The antibody Fv followed here covers a mixed surface on methionine--tRNA ligase from the Patescibacteria group. Its heavy chain (HC) meets a patch of leucine and methionine beside an acidic loop, and shares a neighboring stretch of lysines, methionines and glutamates with the light chain (LC).

Target sequence: MSDTITFADFKKLDFRVGKIIKAENIEDAESLMRLKVDFGELGKRTILSGIKKWYQPKDLKGKNFVFVVNLEPKKMMGEESQGMILAAEDESSENCVLLAPESDIAPGTRVH

Starting Fv: VH: EVTLKESGPALVKPTQTLTLTCTFSGFKLNHFIIAIGWIRQPPGKALEWLANIYGKNDYAYNPSLKNRLTISKDTSKNQVVLTMTNMDPVDTATYYCARYGGFMLDVWGQGTMVTVSS VL: DIQMTQSPSSLSASVGDRVTITCLASEDINGRLAWYQQKPGKAPKLLIYAADKLHSGVPSRFSGSGSGTDYTLTISSLQPEDFATYYCQQYNSPHWTFGGGTKVEIK

Backbone model:
Amino acid sequence: MSDTITFADFKKLDFRVGKIIKAENIEDAESLMRLKVDFGELGKRTILSGIKKWYQPKDLKGKNFVFVVNLEPKKMMGEESQGMILAAEDESSENCVLLAPESDIAPGTRVH
Amino acid sequence: EVTLKESGPALVKPTQTLTLTCTFSGFKLNHFIIAIGWIRQPPGKALEWLANIYGKNDYAYNPSLKNRLTISKDTSKNQVVLTMTNMDPVDTATYYCARYGGFMLDVWGQGTMVTVSS
Amino acid sequence: DIQMTQSPSSLSASVGDRVTITCLASEDINGRLAWYQQKPGKAPKLLIYAADKLHSGVPSRFSGSGSGTDYTLTISSLQPEDFATYYCQQYNSPHWTFGGGTKVEIK
């Protein structure tokens, strides 16, 4: 359930392409994976995601995905996250897919 | 509006198992960063964290109580359930559930008083 | 587990006073500290997170500071509604721990 937002509100979100350069399962976590993500001139960041049920680290390394990068840093399970990877998840949680650029594009590229 | 409400027995006898339910509204507990935690407070004493559970079922327990606690959620009912076994009079406290919603515990229930007495 | 030592355990102050409450962690918690206010018979309310960030709707007379193991909550000019018990809490580890509380009373 969502209300209409203005274009100005939409522009507040900073979405970027990021390249995953390392992915690791977090020990003792049911869902968490740690991602080291290259955003080009924005630098590298550690980002957490609860995608362990649907992805293995080897499935992600070296690939580009879409991230939001201007969220306040979040702490979960002793780990800090400096953004969030975008995913589409159905209501049953049987399917969760990460959002990626349709073709190759430079890490750090803005998403509109 | 986000709300949380604790429910369960007001009186429990020693050795019995306590079951507490946190019923919430105004959000879904389905994202990996969002959690419901349980915190208790004995009369006149400090807050003590017990357990939490996240939308993707990651969880943690207070190590001193680990063998006595179980936390679970029922997404269809917007509920989180805490069970605590082998209750003792020292466990008499007000029990709160609270949401971790991206800032620390930003929304709390009103609490429910549980007395453990024969 | 990370132990949180809060001081003083209580203090008396007058309206308009500057109040300072200290929280010491047993190890570096990297600024992952929250402050809560609790009035008698009520649930705690979040004041400060990430050591120095004011939660929405909290008056600007509240401020947090500190790093490493040493953290401070400051009330710049105490108001009648600020007489309460204050708790710090670390979330650097998965096992959250609270300080013992500081009761702020009218003098």

The structures are computed, and every effect on binding is judged from a model's assessment of the interface rather than measured. Numbering is sequential along each chain. Binder residues carry HC or LC, and unprefixed residues belong to the target. Each variant is compared with the parent sequence, the best design up to that point.

## Variant 1

HC F32S/Y59E gives a large predicted loss. In the parent, HC F32 nestles among L32, L48, S49, G50 and M76, while HC Y59 only grazes E30 and M77. The variant cannot be placed reliably, but serine probably leaves the nonpolar patch unfilled, and glutamate may repel E30.

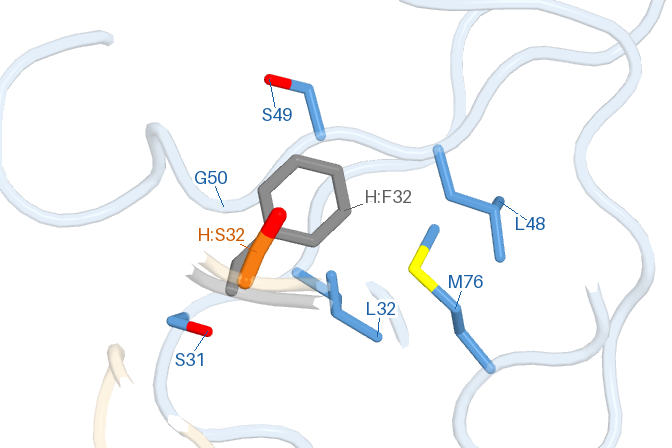
HC F32S beside L32, L48 and M76, with the old side chain gray, the new one orange and target residues blue. Dashes in these pictures mark polar contacts in a single prediction; the description keeps to bonds found in a majority of the models.

## Variant 2

With HC K56N and LC Y49K, computed binding goes down sharply. The changes remove the lysine that pairs with E89 and the tyrosine that hydrogen-bonds to E72. No dependable structure emerges, and either change could be responsible.

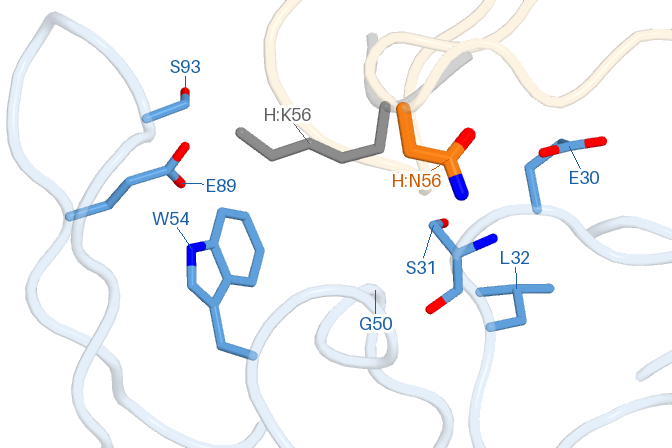
HC K56N, overlaid on the parent's pose, near S31, W54 and E89.

## Variant 3

HC K56Q/G102L is predicted to be deleterious. Glutamine still lies against S31 but, being uncharged, loses the salt bridge to E89. HC L102 merely brushes K74, as the glycine does, so the missing charge is the likelier cause.

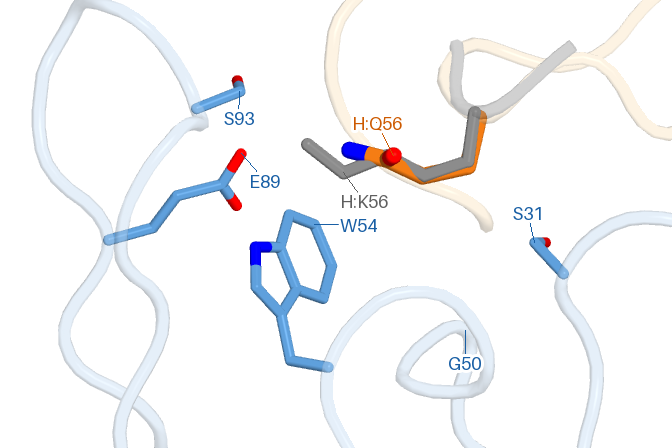
HC K56Q with S31, W54 and E89.

## Variant 4

HC K56H with LC S93V is predicted to be severely damaging. Histidine, shorter and mostly neutral, is probably a poor partner for E89, while the replaced LC S93 has only a marginal contact with G78. Without a trustworthy pose, this reading remains tentative.

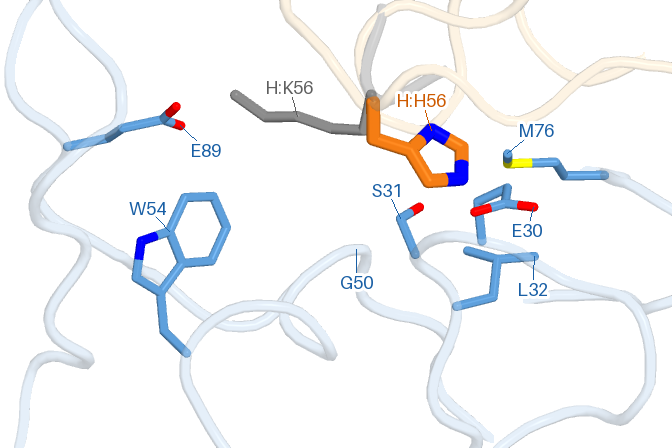
HC K56H, superimposed on the parent's pose, near S31 and E89.

## Variant 5

A large predicted loss follows HC H31D/F103Y with LC S93T. In the parent, HC H31 rests on M84 and HC F103 on E72. Placing aspartate against a nonpolar methionine may be costly, but the modelled complex is too uncertain to explain the result.

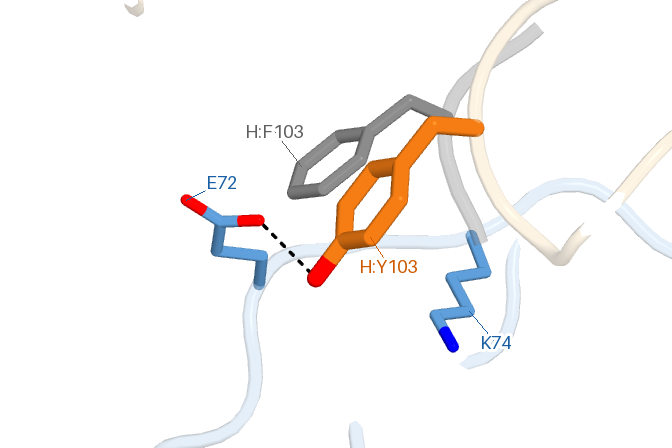
HC F103Y beside E72 and K74.

## Variant 6

HC Y59K with LC Y49P brings a predicted gain. Lysine turns a glancing contact into a salt bridge with E30, and HC N57 gains a hydrogen bond to the same glutamate. Proline gives up the tyrosine's contacts with E72, so the better charge match plausibly outweighs that loss. Both changes enter the parent sequence.

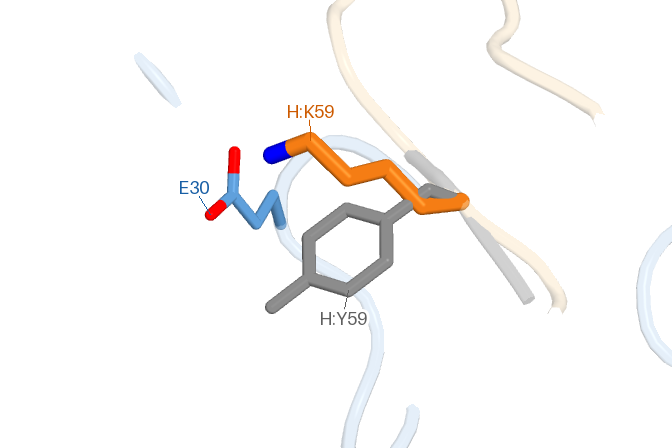
HC Y59K next to E30.

## Variant 7

Computed binding goes down steeply with HC F32Q/N57R/D58R. The parent's HC D58 hydrogen-bonds to S31 and the backbone of E30 and S31, a geometry that long, positive arginine is unlikely to reproduce. The HC F32 ring and the asparagine that bonds to E30 also go, and no reliable pose remains.

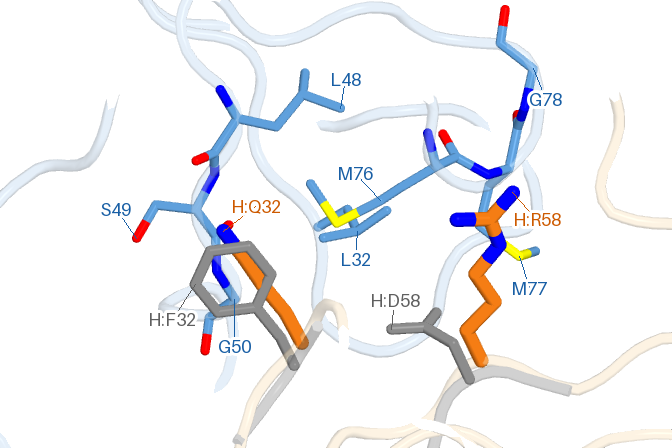
HC F32Q/D58R, overlaid on the parent's pose, with L32, L48, M76 and M77.

## Variant 8

HC F103Q with LC N92S is predicted to be neutral. Glutamine exchanges packing against E72 for a hydrogen bond. Serine keeps its backbone hydrogen bond to K75 but loses the side-chain one. These small trades may cancel, and the parent sequence stands.

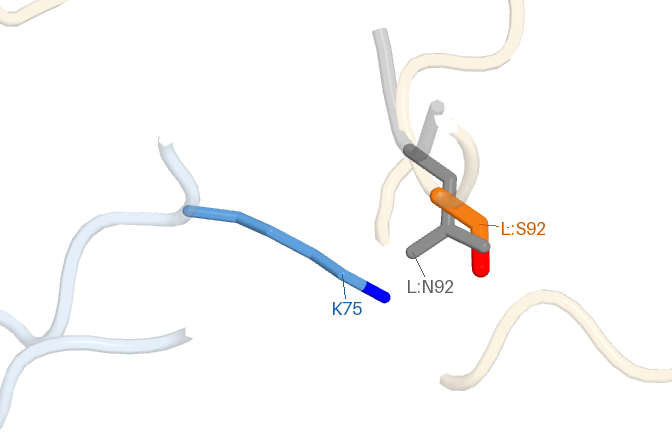
LC N92S beside K75.

## Variant 9

HC F103N with LC R32W is predicted to be highly beneficial. LC R32 forms a salt bridge with E80 but holds its positive charge close to K75. Tryptophan removes that repulsion and spreads across P73, K74, K75 and E80, its broad ring probably suiting the lysines' hydrocarbon stems.

HC N103 scarcely reaches E72 and K74, and the HC K59 salt bridge drops out of this model. Tryptophan therefore looks the likelier contributor, although it is not tested alone. Both changes carry forward.

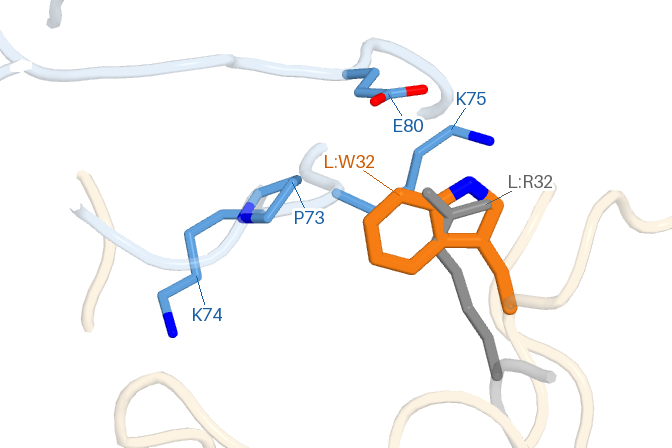
LC R32W with P73, K74, K75 and E80.

## Variant 10

LC N92D/P94A leaves computed binding about level. Aspartate converts a hydrogen bond with K75 into a salt bridge, while alanine keeps the M77 contact and loses G78. A new charge pair may barely repay the cost of shedding water. Neither change is kept here.

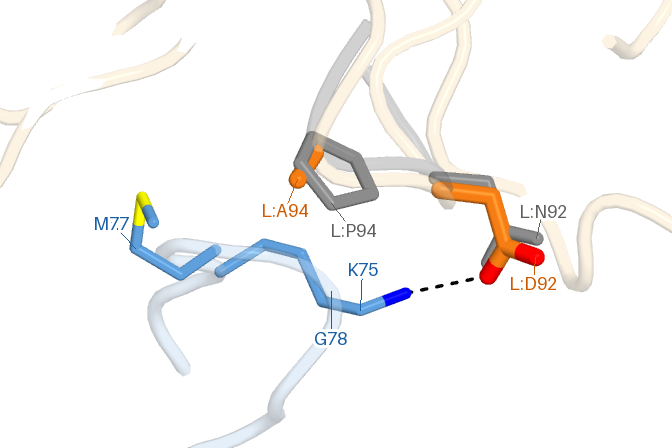
LC N92D/P94A near K75, M77 and G78.

## Variant 11

HC H31I/Y54I produces a predicted loss. HC I31 leaves M84 for G50, I51, W54 and C96, adding a backbone hydrogen bond to G50, and HC I54 still meets M76 and M77. However, HC F32 loses L32, L48 and S49, with HC I33 partly taking over. Displacing the ring may cost more than the new contacts return.

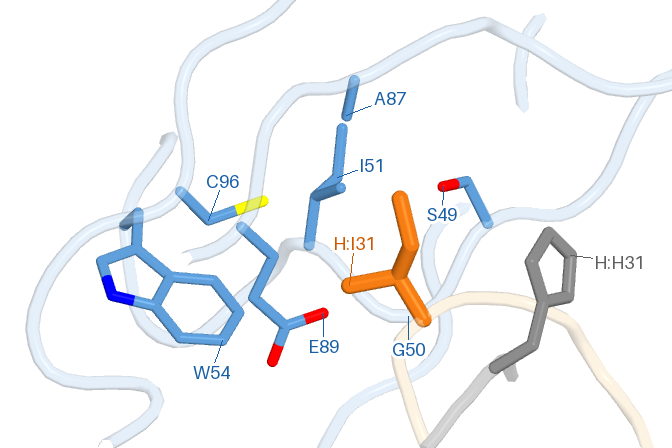
HC H31I near G50, I51, W54 and C96, with the parent overlaid on the variant's pose.

## Variant 12

HC Y100D with LC P49Y/P94A is predicted to be advantageous. Aspartate trades a hydrogen bond to the K75 backbone for a salt bridge with K74, and the restored LC Y49 again packs against and hydrogen-bonds to E72. LC P94A, which keeps only M77, also appears in neutral variant 10, so the other two changes probably matter more. All three join the parent sequence.

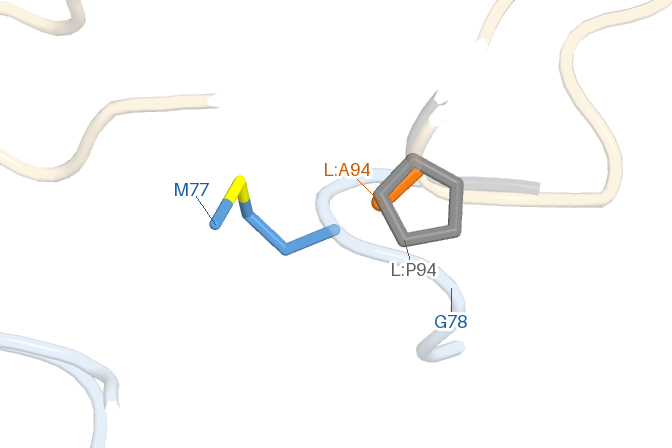
LC P94A beside M77 and G78.

## Variant 13

For HC D58H with LC Y91T, the predicted loss is large. Histidine abandons the hydrogen bonds to E30 and S31 and lies against M77, while threonine loses the tyrosine's packing on K75. The loop seems to need a compact hydrogen-bond acceptor, though both changes may contribute.

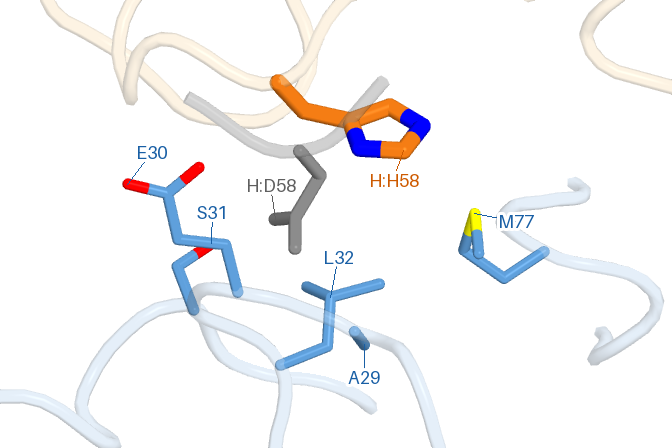
HC D58H with E30, S31 and M77.

## Variant 14

HC F32V with LC W32Q sends computed binding far down. Valine reaches only G50, leaving the leucines and methionines that phenylalanine covers. Glutamine stays on K74 and K75 and bonds to the K75 backbone, but loses P73 and E80. That polar contact apparently cannot replace two broad aromatic surfaces.

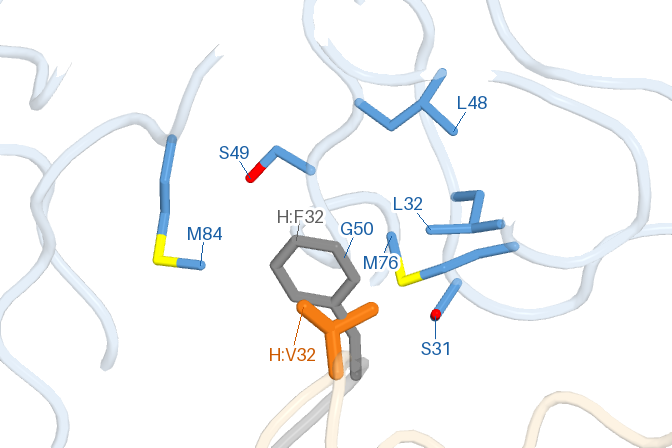
HC F32V among L32, L48, G50, M76 and M84.

## Variant 15

HC Y54M with LC Y91D/N92F is predicted to be strongly deleterious. Methionine retains little of the tyrosine's packing on M76 and M77. LC D91 loses K75, and LC F92 touches that lysine without the former hydrogen bonds. The aspartate forms no salt bridge, suggesting that negative charge near these lysines needs precise placement.

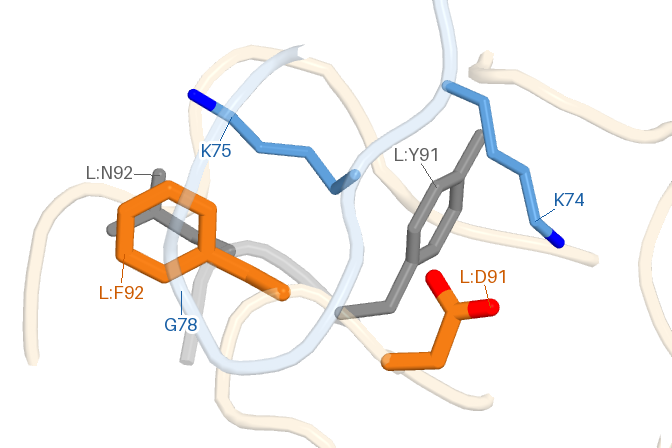
LC Y91D/N92F with K74, K75 and G78.

## Variant 16

HC F32L/Y54W with LC Y91R results in a heavy predicted loss. Leucine misses L48 and M84, although tryptophan preserves the contacts with M76 and M77. Arginine hardly engages K75, which may repel it, and the HC D100 salt bridge to K74 also disappears.

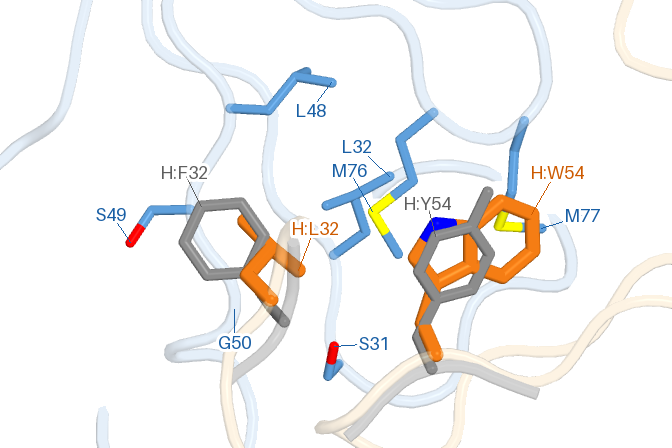
HC F32L/Y54W near L32, L48, M76 and M77.

## What the predictions favor

The best design is variant 12, with predicted binding far above the start. It carries HC Y59K/Y100D/F103N and LC R32W/P94A, with LC Y49 back in place. Its interface is modelled confidently and includes the salt bridge between HC K59 and E30.

Final Fv: VH: EVTLKESGPALVKPTQTLTLTCTFSGFKLNHFIIAIGWIRQPPGKALEWLANIYGKNDKAYNPSLKNRLTISKDTSKNQVVLTMTNMDPVDTATYYCARDGGNMLDVWGQGTMVTVSS VL: DIQMTQSPSSLSASVGDRVTITCLASEDINGWLAWYQQKPGKAPKLLIYAADKLHSGVPSRFSGSGSGTDYTLTISSLQPEDFATYYCQQYNSAHWTFGGGTKVEIK

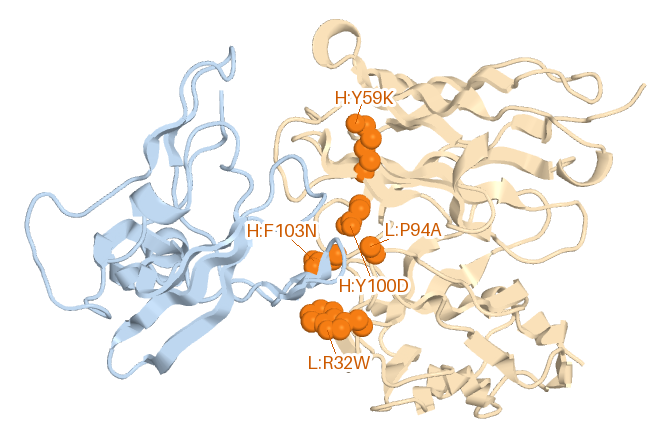
The final complex, with the target pale blue, the binder pale orange and side chains that differ from the start as orange spheres.

Because the changes come in groups, preferences at single positions are inferences. The predictions favor aromatic packing: phenylalanine at HC 32 on the leucine and methionine patch, tryptophan at LC 32 across P73 to K75, and tyrosines at LC 91 on K75 and HC 54 on M76 and M77.

Around these, they favor matched polar partners: lysines at HC 56 and HC 59 for E89 and E30, aspartates at HC 58 for the E30–S31 loop and HC 100 for K74, and tyrosine at LC 49 for E72. HC 103, LC 92 and LC 94 appear more permissive.

They disfavor shrinking the aromatic anchors, neutralizing HC K56, replacing HC D58 with a bulkier residue, putting positive charge beside K75, and adding contacts that dislodge HC F32.